Scientist: The target is arsenate reductase from Flavobacteriales.

Target sequence: MKNITILHNPKCTKSRCVLDWLSQNSYQIDIKEYMKIPLSAEELKTVLRQLILKPKDILRSKEKDYIDFVRGNYNNDEELIHFMIRFPKLIERPIVLWQGGGVLARPLENLVNELQQNK

Starting minibinder: GEYEEVKEILRKTREKFREAEKKFLEKLEKAETLEDVIKVFEELDDDVDDAIEDAHEKFEEVVPPEIAEALFKFLQPYALKVMAITRELRKQ

Modelled complex:
Amino acid sequence: MKNITILHNPKCTKSRCVLDWLSQNSYQIDIKEYMKIPLSAEELKTVLRQLILKPKDILRSKEKDYIDFVRGNYNNDEELIHFMIRFPKLIERPIVLWQGGGVLARPLENLVNELQQNK
Amino acid sequence: GEYEEVKEILRKTREKFREAEKKFLEKLEKAETLEDVIKVFEELDDDVDDAIEDAHEKFEEVVPPEIAEALFKFLQPYALKVMAITRELRKQ
């Protein structure tokens, strides 16, 4: 049994499906509702390192907050990260993390493939 | 009142579905490969999911949480259907 963290948005259907899958597969789950209790910049940087991704790889750039306040107003990854903390809706979801790794579980198969090799 | 606000949220959400479906059909006509078709369905999947999330947020502003959850679940079958189709296409 692995200790799994999900960065969860309960208003997102895909996030709910991933959480349901994790629950059905006997993982010990730490649920982080990042829309209600925002990540710090250091936490998001750690998440990005675990995913081996840049902030733009998990950016929801069609969101109104991005278009209205963020687009054209940053020059580097650090500045984009701070906007994503201020506007958590910009963070793509769900993100699933474990010791030494993680995945953007969109689609769910990305997570299944990482956690279940010979299913 | 609350009734009128719920109706307006539903109207706007259905409008977003129609726009997503229009874009979906236009792109599907241009799709040449299975990979293209999968990407077009994935875009619809994202659009529908996002519209329902936005609706849920707005419902929570105007009705009690248990009613907002019920309205969200009323909208969810569409998202679940698109997601299921997209998953089946990826298996091909």

Every structure and binding outcome here is a computed prediction, not an experimental measurement.

What do D45A, E57L and R90H do to the binder?

Colleague: Together they are expected to reduce affinity. On binder helix 2, Ala45 gives up the salt bridge to target Lys14, and Leu57 still rests against target Lys11 but cannot pair with Lys89. On helix 3, His90 loses the bridge to target Glu109. Lost charge pairing is the likely cost. The starting sequence remains the working design, which only a predicted gain replaces.

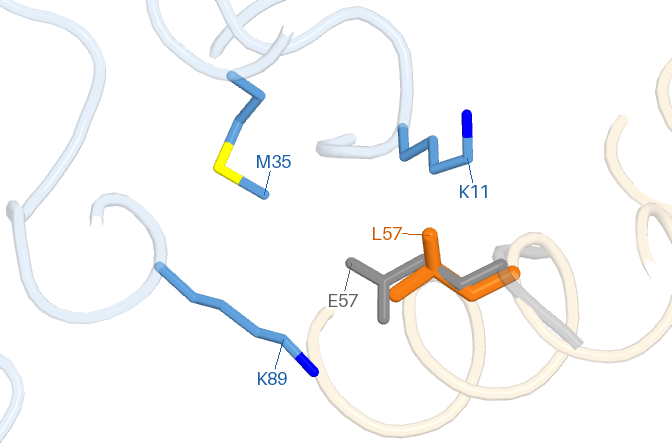
E57L near target Lys11, Met35 and Lys89, with the old side chain gray, the new one orange and target residues blue. These views use one predicted model apiece and draw its polar contacts as dashes; the text goes by what most predictions agree on, which may be fewer bonds.

Scientist: What about D50E, E69R and F72Y?

Colleague: That design is predicted to bind far worse, and it has no reliable placement on the target. Originally, binder Asp50 pairs with target Arg60 and Arg93, while binder Glu69 and Phe72 both meet target Arg16. An arginine at 69 could repel that residue, but the mutations cannot be judged separately.

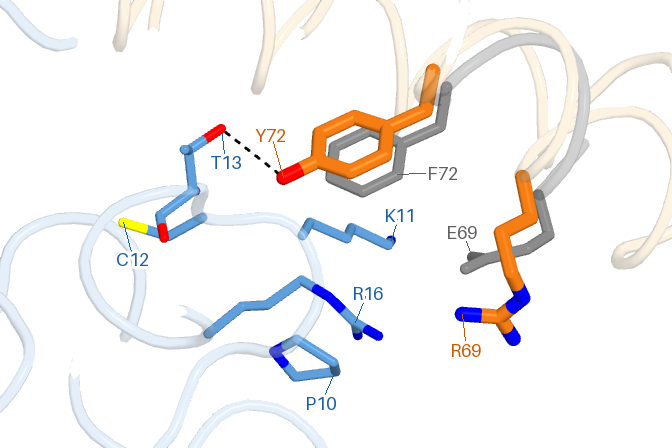
F72Y and E69R beside target Lys11, Thr13 and Arg16.

Scientist: And E15K, in helix 1?

Colleague: It is predicted to be harmless. Neither side chain makes lasting contact with the target, which probably explains why the charge reversal is tolerated.

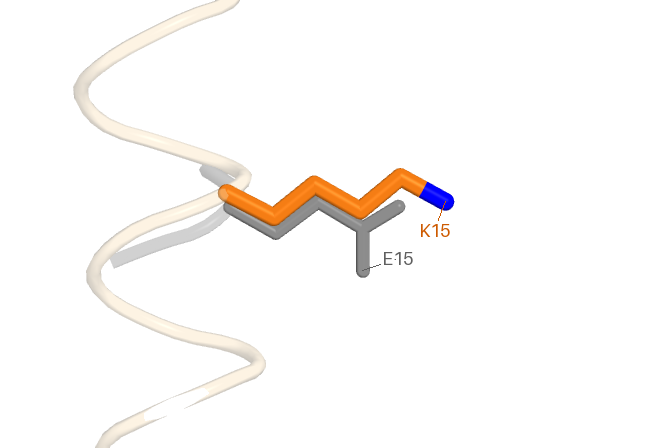
E15K, with no target residue close enough to draw.

Scientist: How do D50T, F72L and M83F fare?

Colleague: They bring a large predicted loss, with no trustworthy binding geometry. Threonine removes the charge that binder Asp50 offers the target's arginines. Leucine replaces a ring lying against target Lys11 and Arg16, and phenylalanine puts a rigid ring where flexible binder Met83 meets target Cys17. Any of these could be responsible.

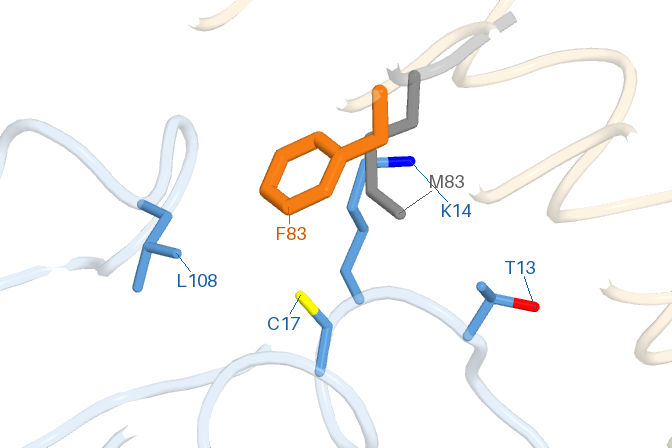
M83F near target Thr13, Lys14 and Cys17.

Scientist: Does K12E matter?

Colleague: The predicted effect is neutral. This helix 1 position stays off the interface. Binder Arg90 loses its salt bridge to target Glu109, without apparent cost.

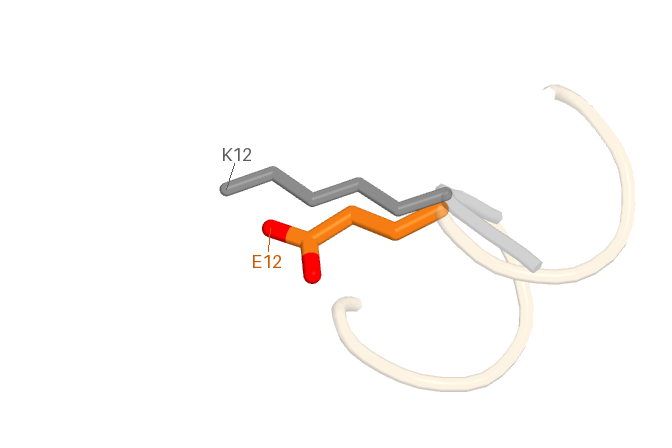
K12E, with no target residue within drawing range.

Scientist: Suppose we combine D54E, E69D and R87Y.

Colleague: The predicted effect is negative. Binder Asp54 pairs with target Lys89, despite sitting near acidic Glu63, whereas the longer glutamate finds no steady partner. Binder Asp69 keeps the bridge to target Arg16, and binder Tyr87 touches target Glu109 without the charge to pair with it. The change at 54 is a plausible culprit, though it is not isolated.

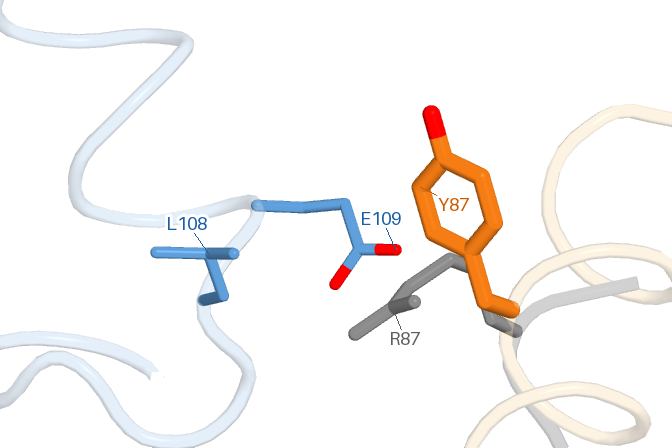
R87Y beside target Leu108 and Glu109.

Scientist: What happens with E60K alone?

Colleague: It is expected to reduce affinity sharply. Glu60, on binder helix 2, forms a salt bridge with target Lys11, and the new lysine hardly reaches that residue. Turning attraction into repulsion probably explains the loss, so this position appears to need an acid.

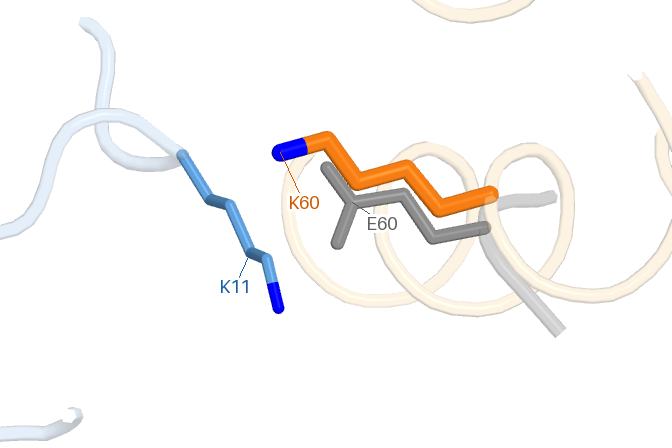
E60K next to target Lys11.

Scientist: How about D50E with K73N and A79V?

Colleague: That combination is predicted to be harmful. Binder Glu50 loses the aspartate's bridges to target Arg60 and Arg93 and lies near target Glu63, a like charge. Binder Asn73 removes a positive charge near target Arg16, and binder Val79 keeps the contact with target Thr13. Binder Asp49 also loses its bridge to target Lys14. I suspect position 50, where an extra methylene may misplace the charge.

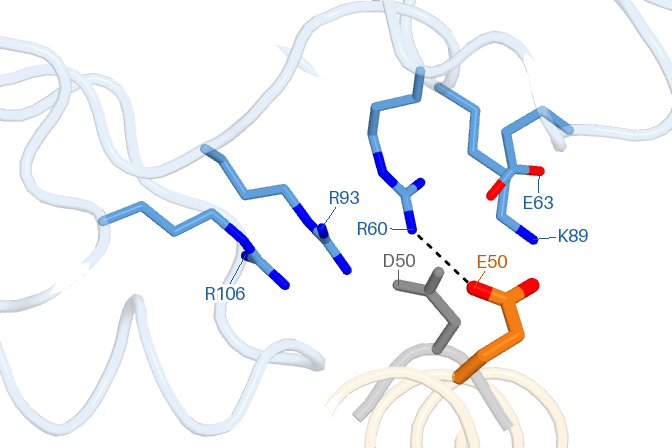
D50E among target Arg60, Glu63, Lys89, Arg93 and Arg106.

Scientist: And R87N?

Colleague: Affinity is expected to stay about the same. The short asparagine only grazes target Pro107 and Glu109, and neither it nor binder Arg90 bridges to Glu109. That suggests these helix 3 charge pairs contribute little.

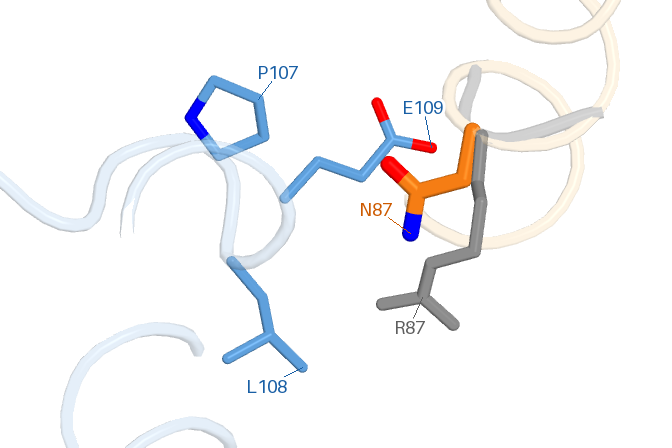
R87N near target Pro107, Leu108 and Glu109.

Scientist: What comes of D49A, E53L and E57Y?

Colleague: The design is predicted to bind much worse. These helix 2 acids form salt bridges to the target: Asp49 to Lys14 and Arg106, Glu53 to Arg93, and Glu57 to Lys89. All those bridges disappear. Binder Leu53 nestles against target Lys11 and Cys12, and binder Tyr57 reaches target Met35 and hydrogen-bonds to Asn9, but added packing apparently cannot replace charge on this basic surface.

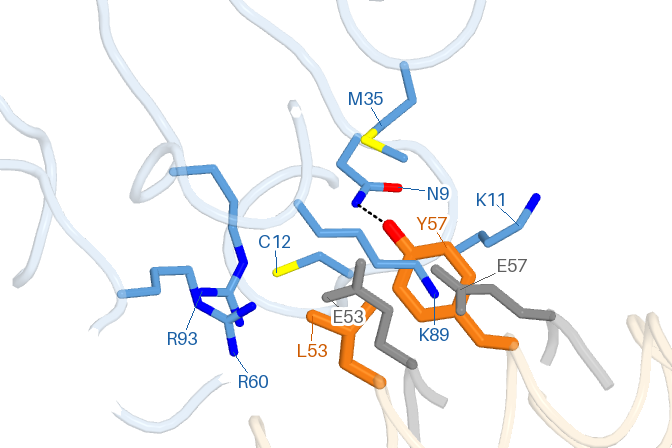
E53L and E57Y among target Asn9, Lys11, Cys12, Met35, Lys89 and Arg93.

Scientist: What does E57R do by itself?

Colleague: It is predicted to be harmless. The arginine lies along target Lys11 and Lys89, although Lys89 now faces a like charge and loses its bridges to binder positions 54 and 57. The contacts don't explain this tolerance, but it suggests that pairing with Lys89 is dispensable, which weakens my suspicion of position 54.

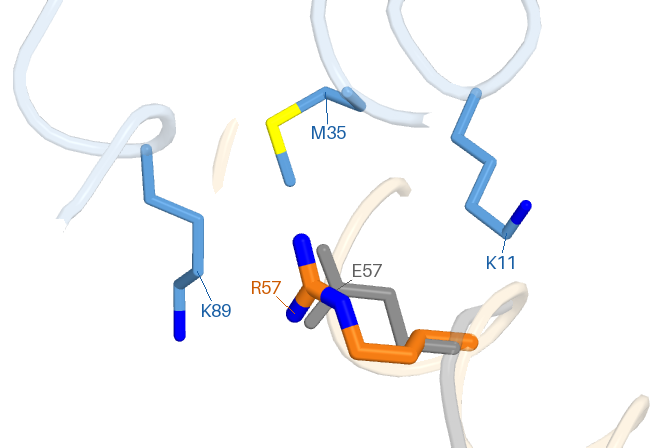
E57R beside target Lys11, Met35 and Lys89.

Scientist: And Q76E, on helix 3?

Colleague: There is no real predicted gain or loss. A hydrogen bond to target Thr13 gives way to a salt bridge with target Arg16, while binder Phe72 slips off target Lys11. These changes may roughly cancel.

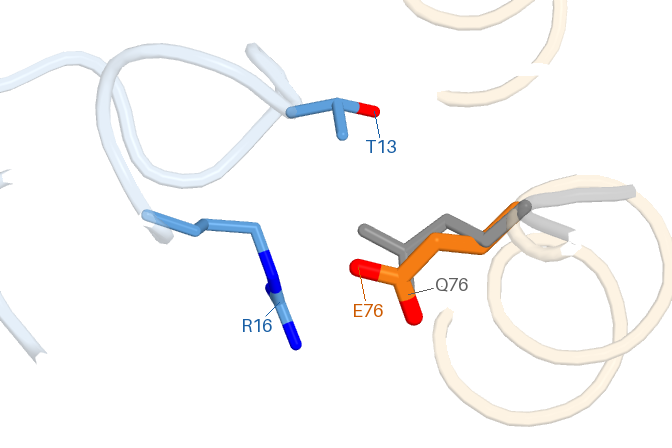
Q76E near target Thr13 and Arg16.

Scientist: Take L25F, A51I and H56W together.

Colleague: That design is predicted to bind about as well as the working design. Binder positions 25 and 51 stay clear of the target, and Trp56, on helix 2, leans on target Lys11 as histidine does. The larger ring finds no new partner.

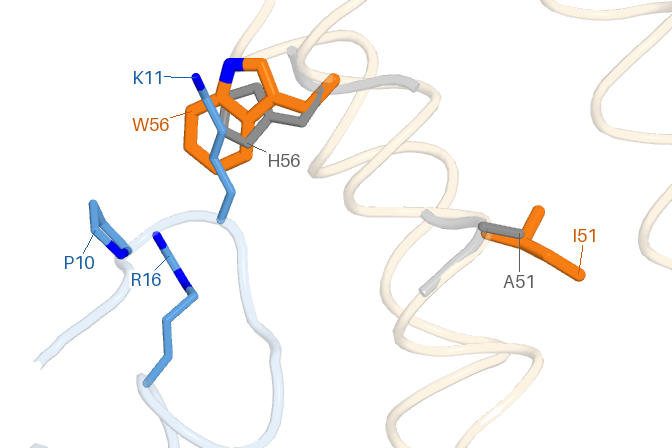
H56W and A51I, shown with target Pro10, Lys11 and Arg16.

Scientist: What of D45Y, E53W and E69Q?

Colleague: They are predicted to be very harmful, leaving no dependable model of the complex. The binder acids they remove pair with target Lys14, Arg93 and Arg16, respectively. Tryptophan may also crowd the space beside target Asn9 and Lys11, but the causes cannot be separated.

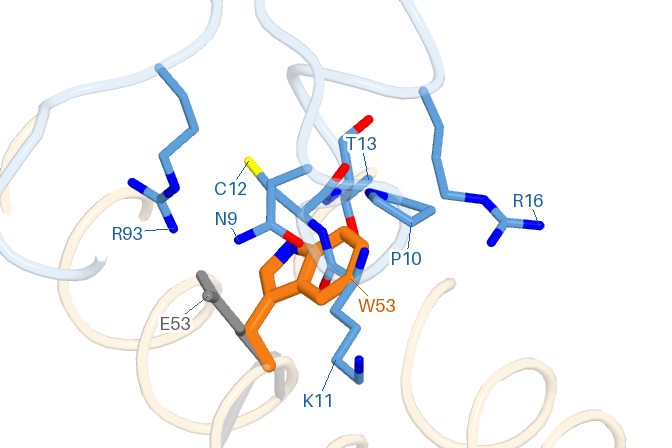
E53W laid onto the earlier design's pose, near target Asn9, Lys11, Cys12 and Arg93.

Scientist: How does H56A compare?

Colleague: It is expected to enhance affinity. Alanine keeps the contact with target Lys11, and binder Glu53 gains a salt bridge to target Arg60. Perhaps helix 2 settles more favorably, although the tolerance of tryptophan argues against simple crowding. H56A joins the working design.

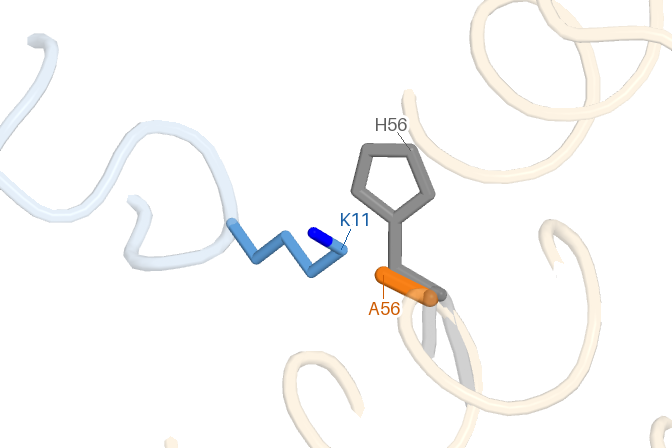
H56A next to target Lys11.

Scientist: And adding E53Q, K58E and E60D to that?

Colleague: The predicted effect is positive. Binder Gln53 loses the bridges to target Arg60 and Arg93 and the hydrogen bond to Asn9, but hydrogen-bonds to Arg93 and stays against Lys11. Binder Asp60 preserves the bridge to target Lys11, and binder Asp49 now rests on target Lys14. Binder Glu58 makes no steady contact, though its charge may suit the basic surface from a distance. No single mutation can be credited, and all three enter the working design.

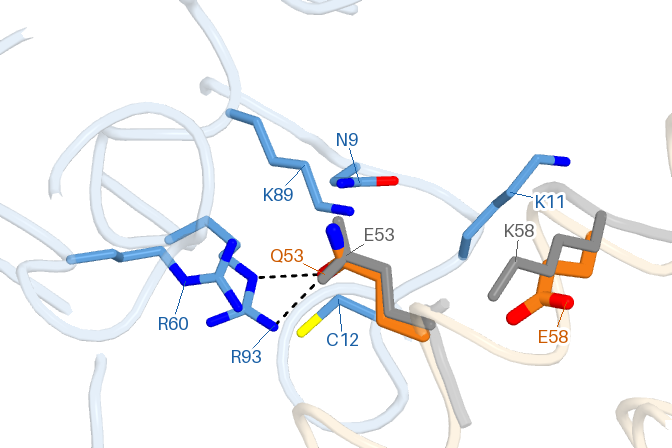
E53Q and K58E, shown with target Asn9, Lys11, Arg60, Lys89 and Arg93.

Scientist: What about E32K?

Colleague: The predicted effect is negligible. It sits in a binder loop, and neither side chain engages the target.

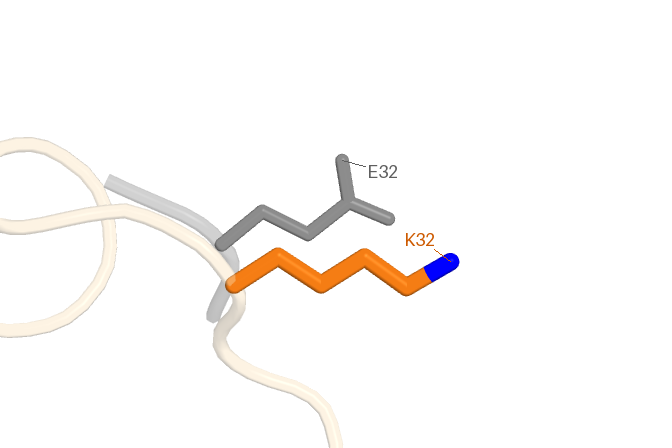
E32K, with no target residue near enough to show.

Scientist: And E32K together with D45S and Q53E?

Colleague: Predicted affinity is essentially unchanged. Binder Ser45 hydrogen-bonds to target Lys14, which now pairs with binder Asp46 and Asp49, while Asp49 lets go of target Arg93 and Arg106. Binder Glu53 recovers its links to target Asn9, Arg60 and Arg93. The acids seem to trade partners, and glutamine at 53 looks optional.

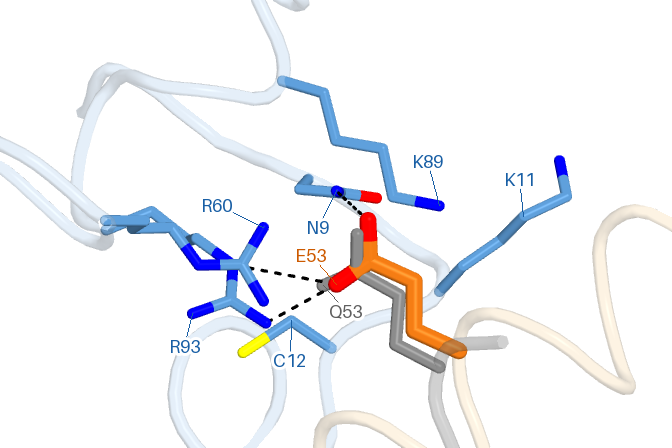
Q53E among target Asn9, Lys11, Arg60 and Arg93.

Scientist: Which design is best overall?

Colleague: The one carrying E53Q, H56A, K58E and E60D. It is predicted to bind better than the start, with a confidently modelled interface.

Final sequence: GEYEEVKEILRKTREKFREAEKKFLEKLEKAETLEDVIKVFEELDDDVDDAIQDAAEEFDEVVPPEIAEALFKFLQPYALKVMAITRELRKQ

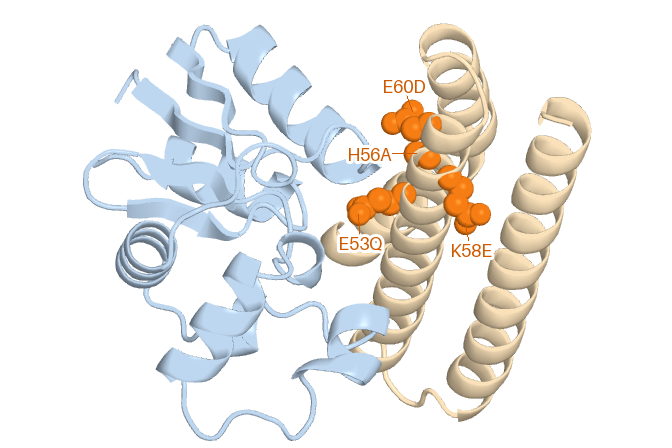
The final complex, with the target pale blue, the binder pale orange and the changed side chains as orange spheres.

Scientist: So what does this target want from a binder?

Colleague: The predictions favor an acidic helix 2 facing the target's lysines and arginines. The clearest requirement is an acid at binder position 60 for target Lys11. Evidence from combined mutations also supports binder Asp49 and Asp50 facing target Arg60, Arg93 and Arg106, glutamine or glutamate at 53, and a polar partner for target Lys14 at 45. Alanine is favored at 56.

On helix 3, the predictions favor keeping an acid at 69 and Phe72 against target Arg16, and Met83 against target Cys17, though none is changed alone. Binder positions 57, 76 and 87 accept some substitution, as do 12, 15 and 32, away from the interface. The mutations to avoid are a positive charge at 60, those that lengthen or neutralize Asp50, and those that swap several interface acids for hydrophobic or aromatic side chains.